# A nanobody at the surface of a FecR domain protein

The starting design is a nanobody that lies across several strands of its target, with CDR3 reaching toward a neighboring loop. The target is a FecR domain-containing protein from Myxococcia, possibly just one domain of it. All structures and binding effects here are computed rather than measured.

Target sequence: MRSFQLLPGILLAVLAIASPANGSVVQALELQELVAHANRIVLGRVLFSESFRRPDGQLGTWHRIAVERELRGSAPDEQEVIVETLGGQIGDIAMRVEGEPSFTVGERVLVFMRGGGPYTAFRPVGMGQGVMRVRAEQGVETVRQNREGLMLMRRNEQGRLERSLGALPETQRLDALLSKLRDIVEESAGGIDE

Starting nanobody: QVQLVESGGGLVQAGGSLRLSCTASGRTSSIIAMAWFRQAPGKEREFLATVLLKDDSTYYMDSVKGRFTISRDKGKNTVYLQMDSLKPEDTAVYYCTAYIRGPSGGSYWGQGTQVTVSS

Predicted structure:
Amino acid sequence: MRSFQLLPGILLAVLAIASPANGSVVQALELQELVAHANRIVLGRVLFSESFRRPDGQLGTWHRIAVERELRGSAPDEQEVIVETLGGQIGDIAMRVEGEPSFTVGERVLVFMRGGGPYTAFRPVGMGQGVMRVRAEQGVETVRQNREGLMLMRRNEQGRLERSLGALPETQRLDALLSKLRDIVEESAGGIDE
Amino acid sequence: QVQLVESGGGLVQAGGSLRLSCTASGRTSSIIAMAWFRQAPGKEREFLATVLLKDDSTYYMDSVKGRFTISRDKGKNTVYLQMDSLKPEDTAVYYCTAYIRGPSGGSYWGQGTQVTVSS
């Protein structure tokens, strides 16, 4: 009964126009939580995407990402990874899921993902929270979190829900974030995980 | 299983042109995209361009856009990389790749062809 957030991919942009203000309300994840939920963390470049019809009839999209650096995971010779999102477009049929991340060909991304079995693609952790976009201008690389279509909420000390800025409230330098991630990953590997 | 063979590499003067070819053989019906990468000595492997086989749409990285053109011959399972206005920094081993449909679909890589651009 969790599929009510998924729109059928029957009609194209007309359905998307009818629901432009819809967003997904999700629990905000701090950086340590993104790492804890991810069994794989990759810095890579988007090669292409391909939408498909899932067995349940909904649309999904496979995003092929060339791995440039593996920050967590045990696939050292793997040259690409496939990340699956809900929604997509096949011909004139489209399905949009607010809060799922988008991937643009040629873009560098830092992806926190979970899943992945012999025949199963990975999924982003926390929808768009698990995808951070890398940009480079004049040799300076920065990274920002993709929060499109997300309303991030977290309970405060009084137990009340309030808006949150999530794991990466502001754009920061890529090298600084990667250093912080390595520290968090090493702490997880050297101690008790949860 | 898919085999990829690149050809067309060589030595060329700056400002010159080369056309690389990559022919796929074996179980090619499941290929959904083909791409070119390059790797210069001491550098990371670099994605250059891709073509989707269903509609021949193409994508190029900014470093080669306008100078390189990816194309294919539908009848021969062959993908080309036309490289114009070559510069010494284009010197690298150029690799062809092919991508297989599915959530755990793999990729295949050729052995590479050397391109050397002399100043």

Residues are numbered sequentially along each chain, without an antibody numbering scheme. The binder's Ile32, Ala33, Leu52 and Tyr99 gather around the target's Phe48, while framework residues Phe37 and Phe47 cover the target's Leu47. In CDR3, the backbone hydrogen-bonds to the target's Arg64, Arg101 forms a salt bridge with the target's Glu50, and Ser107 hydrogen-bonds to the target's Glu80.

Each step makes one or more mutations in the binder, always starting from the best design so far.

## Around the target's Phe48 and Glu80

Would Ile32Asn tighten or loosen the predicted grip on the target? Loosen it, by a lot. In CDR1, Ile32 rests against the target's Phe48, whereas the asparagine variant cannot be placed on the target with confidence. A polar amide is probably a poor partner for that ring, since it gives up water without finding replacement hydrogen bonds.

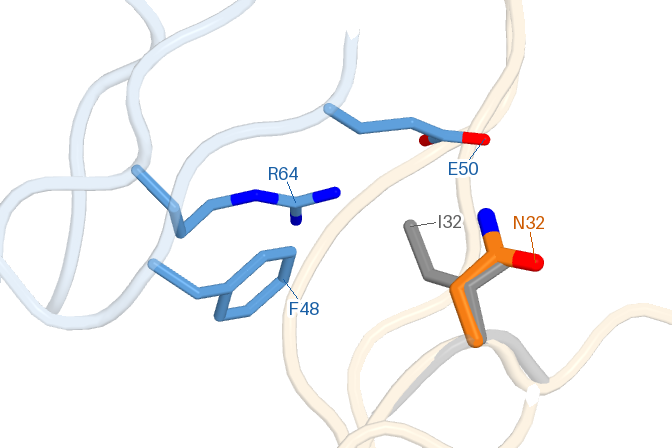
Ile32Asn overlaid on the earlier pose, with the old side chain gray, the new one orange, and the target's Phe48, Glu50 and Arg64 blue. Throughout, dashed lines are the polar contacts of just the one model drawn; a bond that most other predictions lack is treated as absent in the text.

Is the Ser107Thr variant predicted to bind worse than the best design so far? Yes, far worse. Ser107 holds the target's Glu80 through both backbone and side chain, but with threonine no reliable binding position emerges. The hydroxyl is still there, so the added methyl may crowd the site or disturb the loop's shape.

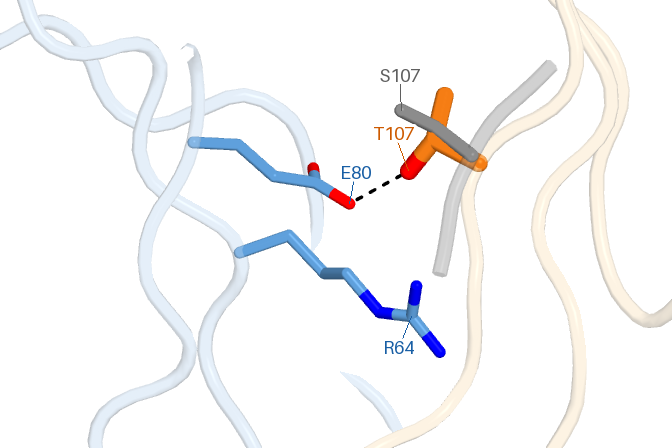
Ser107Thr beside the target's Arg64 and Glu80.

Does Thr50Tyr + Tyr99Ile + Gly102Trp raise predicted binding? It doesn't; it lowers it sharply, and the variant's placement is uncertain. The binder's Thr50 and Gly102 only graze the target, and both become bulky. Meanwhile, CDR3 loses the Tyr99 ring that lies against the target's Leu47, Phe48 and Arg64. Any of these mutations could be responsible.

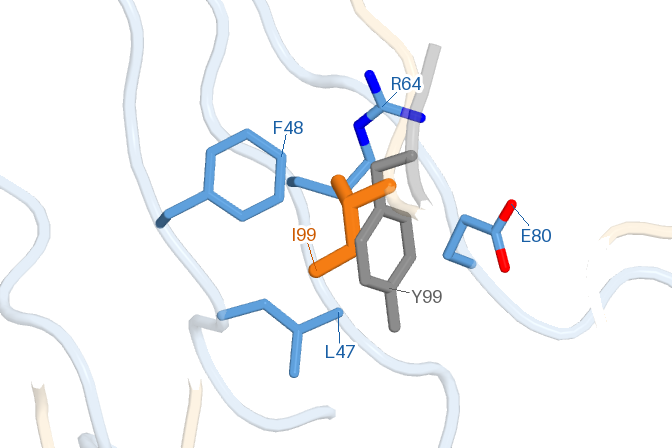
Tyr99Ile overlaid on the earlier pose, with the target's Leu47, Phe48, Arg64 and Glu80.

Assuming Ser29Phe + Ile32Ala + Tyr99Phe were built, would it beat the best design so far at binding? Most likely, yes, according to the prediction, and all three mutations carry forward. Phe99 keeps the tyrosine's partners and adds the target's Glu80. Ala32 stays nonpolar but merely brushes the target's Phe48 and Glu50, and binder position 29 makes no steady contact before or after. Dropping the tyrosine hydroxyl may let the ring sit better, though this step cannot apportion the credit.

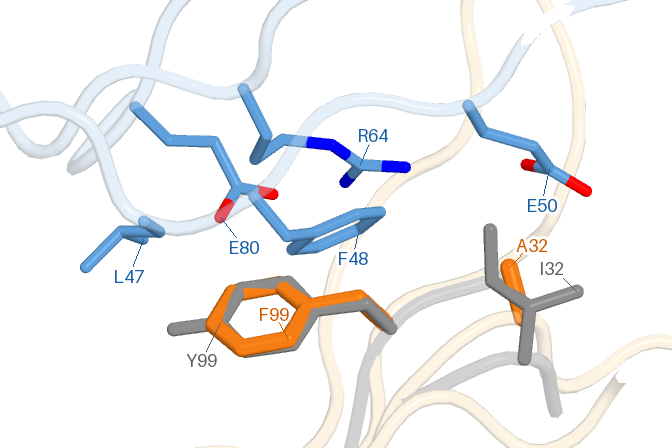
Tyr99Phe and Ile32Ala with the target's Leu47, Phe48, Glu50, Arg64 and Glu80.

## CDR3 and the surfaces beside it

In the model, does Tyr59Met + Gly102Lys + Ser107Lys tighten or loosen the complex? It loosens it greatly. Met59 retains the contact with the target's Val105, Lys102 touches the target only lightly, and Lys107 replaces a hydrogen bond to the target's Glu80 with a salt bridge. However, the binder's Phe37 leaves the target's Leu47, and its Phe99 leaves Glu80. An attractive charge pair apparently cannot make up for a poorer fit elsewhere.

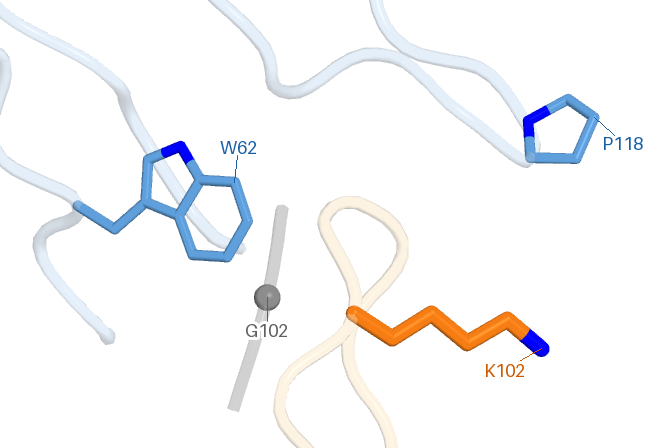
Gly102Lys near the target's Trp62 and Pro118.

Would Gly105Ser strengthen or weaken the modelled grip? Weaken it. The binder's Gly105 makes a backbone hydrogen bond to the target's Arg64, while serine leans against the target's Glu80 instead. The binder's Gly106 also switches from Arg64 to Glu80, and Ser107 loses its side-chain bond. Glycine can adopt backbone angles that other residues resist, and this turn may depend on that freedom.

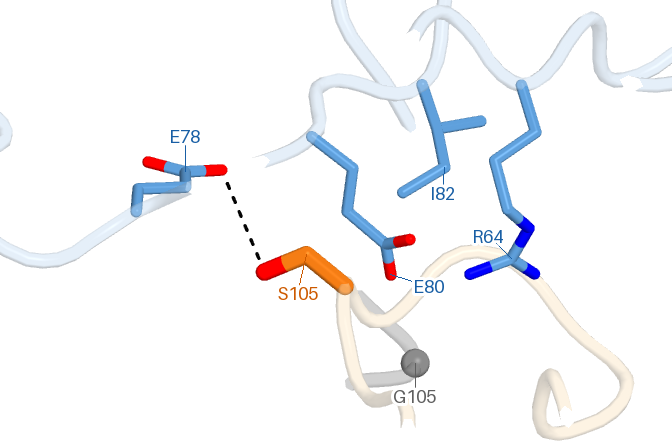
Gly105Ser among the target's Arg64, Glu78, Glu80 and Ile82.

Is Ala33Ser + Tyr59Phe + Arg101Glu expected to bind less well than the best design so far? Yes, much less well, and the model finds no convincing arrangement for it. The mutations put a hydroxyl beside the target's Phe48, remove one near its Val105, and replace the salt bridge to its Glu50 with like charges. Repulsion is a natural suspect, although the charge reversal is not tested alone.

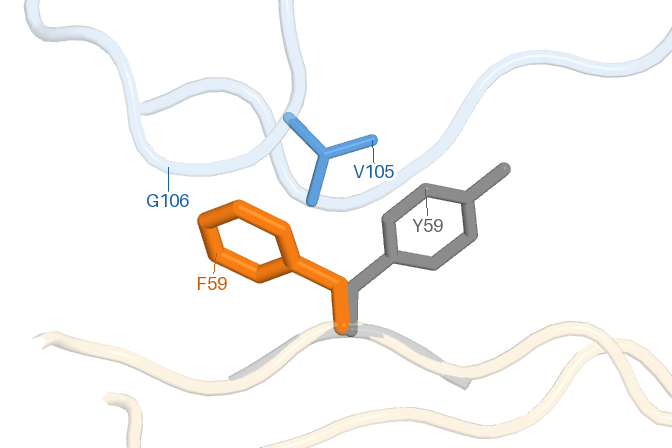
Tyr59Phe overlaid on the earlier pose, by the target's Val105 and Gly106.

Does Phe99Ile improve computed binding? It doesn't; binding falls steeply. Isoleucine still meets the target's Leu47, Phe48 and Arg64, but it misses Glu80 and the binder shifts. The binder's Pro103 and Ser104 lose contacts with the target loop from Pro118 to Ala121, although Gly102 gains a backbone bond to the target's Glu50. Being hydrophobic seems insufficient here: a flat ring probably helps seat the whole loop.

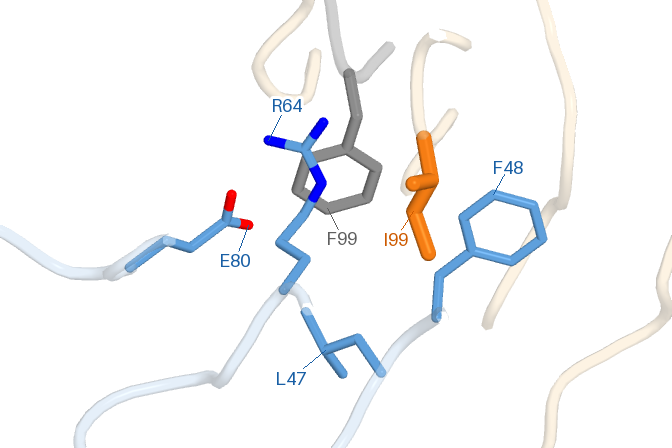
Phe99Ile with the target's Leu47, Phe48, Arg64 and Glu80.

If Thr50Tyr + Gly102Ile + Ser107Tyr were made, would it outdo the best design so far? Probably not; it is predicted to fall far short, with no dependable docking. Three small residues grow at once, near the target's Leu47, Trp62 and Glu80 respectively, and crowding is plausible. A residue that makes only light contact does not necessarily have room to grow.

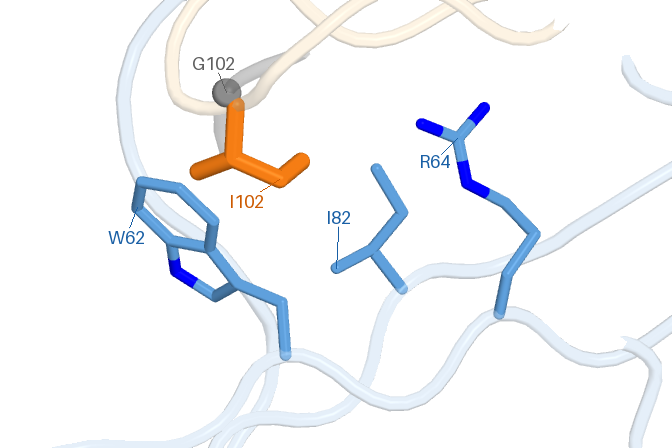
Gly102Ile overlaid on the earlier pose, near the target's Trp62, Arg64 and Ile82.

Does Ala32Met + Tyr59His + Ser104Asp make the modelled complex tighter or looser? Much looser, leaving the binder's position unresolved. Ser104 hydrogen-bonds to the backbone of the target's Pro118, and aspartate cannot ordinarily donate such a bond. The longer side chain near the target's Phe48, or the more polar ring by its Val105, could also contribute.

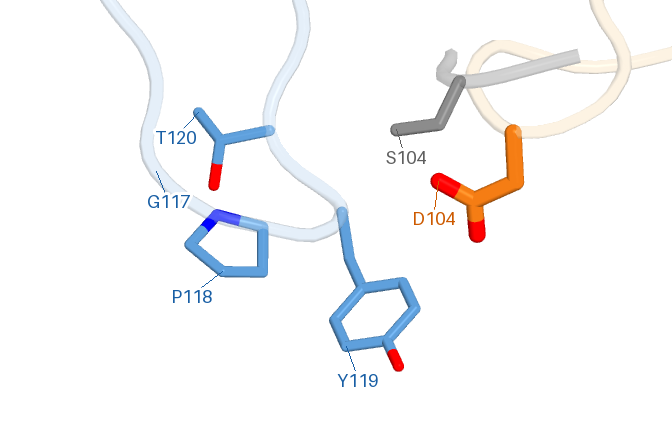
Ser104Asp beside the target's Gly117, Pro118, Tyr119 and Thr120.

Would Ile100Tyr + Pro103Arg + Ser104Gln firm up or loosen the predicted hold? Loosen it. Tyr100 preserves the backbone bond to the target's Arg64. Arg103 keeps the target's Trp62 and Tyr119 and bonds to its Pro118 backbone, but gives up proline's contacts with Thr120 and Ala121. Gln104 loses serine's bond to Pro118. The loop tip may fit less snugly without its rigid proline, though no mutation is isolated.

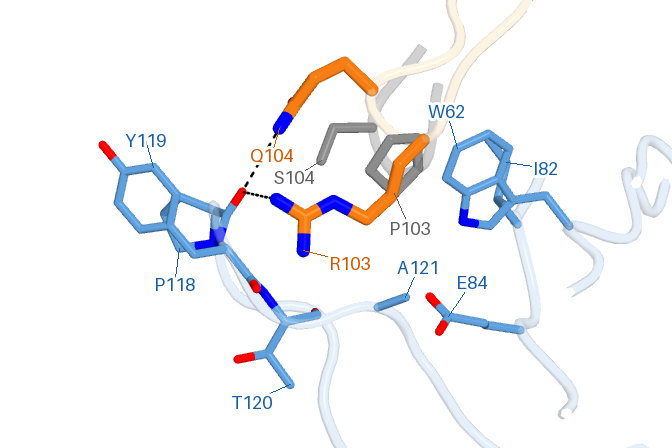
Pro103Arg and Ser104Gln near the target's Trp62, Ile82 and the stretch from Pro118 to Ala121.

## The target's strand at Leu47 and loop at Pro118

Is the Thr50Asn variant a worse binder in the prediction than the best design so far? No, it's better, and the mutation is kept. In CDR2, threonine only skims the target's Leu47 and Phe48, whereas asparagine hydrogen-bonds to the Leu47 backbone. The binder's Tyr59 also gains a bond to the target's Val105 backbone and a contact with its Gly106. A compact amide seems well matched to the polar backbone available here.

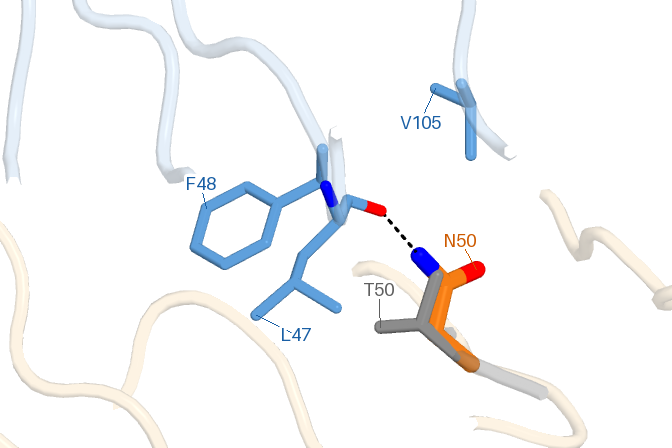
Thr50Asn with the target's Leu47, Phe48 and Val105.

Does Ile100Ala increase predicted binding? It doesn't; binding is about flat, so Ile100 stays. Both residues reach the target's Arg64 through their backbone, which probably explains why trimming the side chain matters so little.

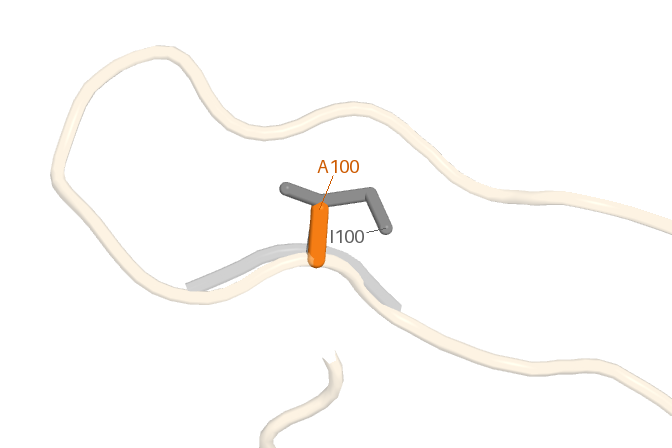
Ile100Ala, with no target residue close enough to be drawn.

Supposing Ala33Gly + Arg101Tyr + Gly102Asn were built, would it bind better than the best design so far? Probably not; the model puts it far behind and cannot settle on how it sits. The binder loses a methyl against the target's Phe48, the positive charge facing its Glu50, and a flexible glycine near its Trp62. Each is a plausible cost, and they cannot be separated here.

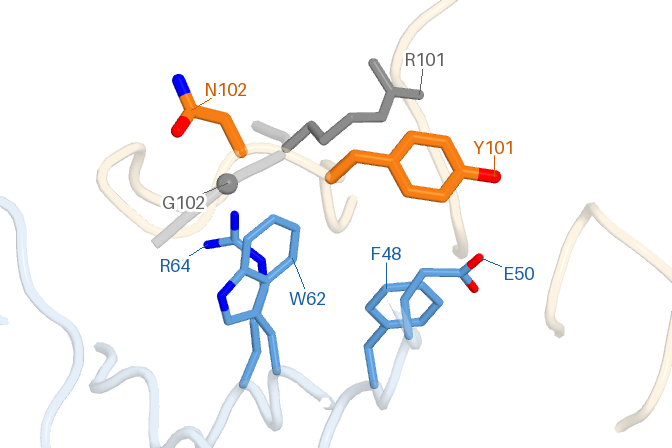
Arg101Tyr and Gly102Asn near the target's Phe48, Glu50, Trp62 and Arg64.

In the computed complex, does Leu52Lys + Ser104Lys + Gly106Pro tighten or loosen the fit? It tightens it, and all three carry forward. Lys52 trades contact with the target's Phe48 for a hydrogen bond to its Ser49 backbone, while the binder's Ala32 now rests on Phe48. Ser104 by this point only brushes the target, but Lys104 lies along its Gly116, Pro118 and Tyr119 and bonds to the Gly116 backbone.

There are costs too: Pro106 gives up glycine's backbone bond to the target's Arg64, and the binder's Ser107 loses its backbone bond to Glu80. The lysines' reach may outweigh these losses, or proline may usefully stiffen CDR3. The gain belongs to the combination.

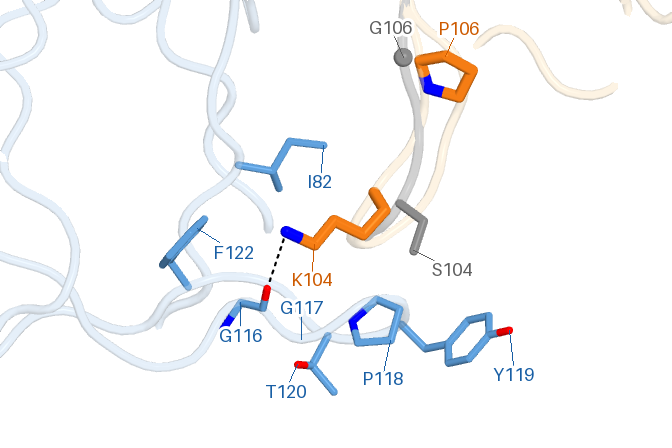
Ser104Lys and Gly106Pro with the target's Ile82, Phe122 and the loop from Gly116 to Thr120.

## The Phe48 patch and the tip of CDR3

Would Phe99Asn tighten or slacken the predicted grip? Slacken it greatly. Asparagine still touches the target's Phe48 and Arg64 but loses Leu47 and Glu80, and the binder's Pro103 slips off the target's Thr120 and Ala121. New hydrogen bonds from the binder's Lys104 and Ser107 do not rescue it. As with isoleucine, the likely problem is the missing ring.

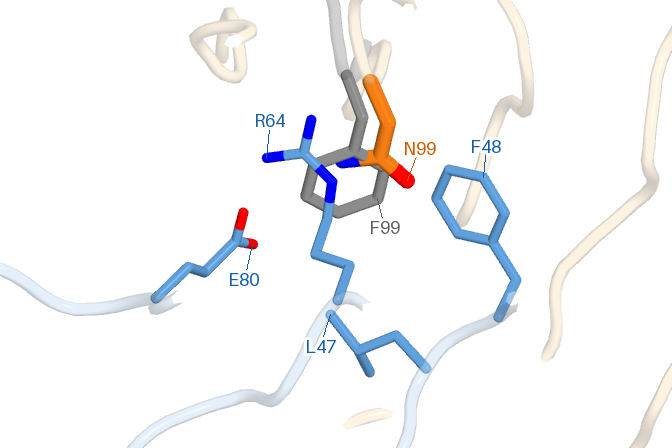
Phe99Asn against the target's Leu47, Phe48, Arg64 and Glu80.

Is Ala32Met + Lys52Tyr + Lys104Met worse at binding in the model than the best design so far? Yes, far worse, with no trustworthy placement. It removes the lysines that bond to the target's Ser49 and Gly116 backbones and lengthens the side chain facing its Phe48. Methionine has much of lysine's reach but lacks its hydrogen-bond donor, which may be part of the loss.

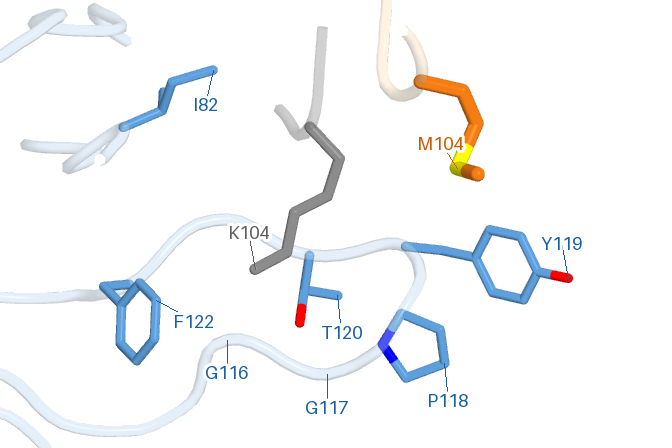
Lys104Met overlaid on the earlier pose, with the target's Ile82, Phe122 and the loop from Gly116 to Thr120.

Does Lys54Pro + Pro103Lys + Gly105Leu raise the expected binding? It doesn't; it lowers it a great deal. The binder adopts a different pose, and its position 54 loses a faint contact with the target's Glu50. Lys103 leaves the target's Trp62, Thr120 and Ala121 to form a salt bridge with Glu50. Leu105 moves onto that patch, abandoning glycine's bond to the target's Arg64. These new contacts look reasonable, but they seem to come at the expense of the loop's original fit.

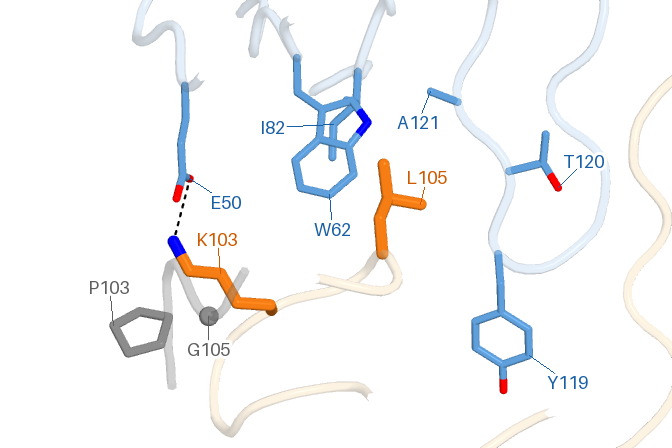
Gly105Leu and Pro103Lys with the old binder overlaid on the new pose, near the target's Glu50, Trp62, Ile82, Tyr119, Thr120 and Ala121.

## What this target wants

The best design overall carries Ser29Phe + Ile32Ala + Thr50Asn + Leu52Lys + Tyr99Phe + Ser104Lys + Gly106Pro. It is predicted to bind far better than the start, with a confidently modelled interface.

Final nanobody: QVQLVESGGGLVQAGGSLRLSCTASGRTFSIAAMAWFRQAPGKEREFLANVKLKDDSTYYMDSVKGRFTISRDKGKNTVYLQMDSLKPEDTAVYYCTAFIRGPKGPSYWGQGTQVTVSS

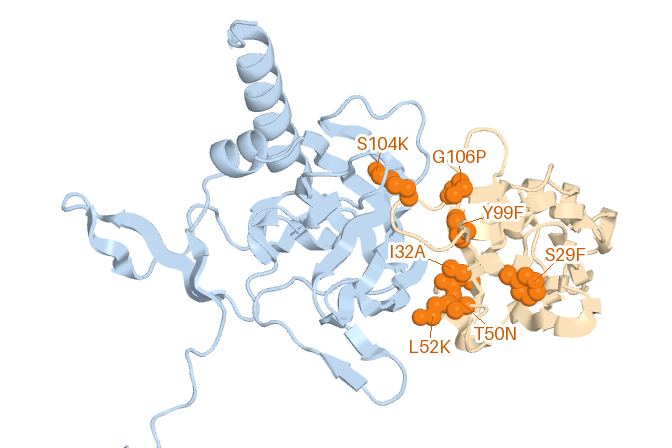
The whole final complex, with the target pale blue, the binder pale orange, and side chains that differ from the start as orange spheres.

The predictions favor an aromatic ring at binder position 99, spanning the target's Leu47, Phe48 and Arg64. Around it, nonpolar residues suit the surface: the binder's Ala32 and Ala33 against Phe48, and its Phe37 and Phe47 against Leu47.

They also favor side chains that reach the target's backbone. The clearest case is the binder's Asn50, bonding to Leu47. Lys52, Tyr59 and Lys104 do similar work at the target's Ser49, Val105 and Gly116, though none is tested alone.

In CDR3, the predictions support keeping Gly105 by the target's Arg64 and Ser107 by its Glu80, while position 100 accepts alanine as readily as isoleucine. Every variant that replaces the binder's Arg101, Gly102 or Pro103 fares worse, but always alongside other mutations.

The clearest things to avoid in the binder are asparagine at 32, isoleucine or asparagine at 99, serine at 105 and threonine at 107. On this target, a new salt bridge or hydrogen bond is not enough to improve predicted binding when the surrounding fit is disturbed.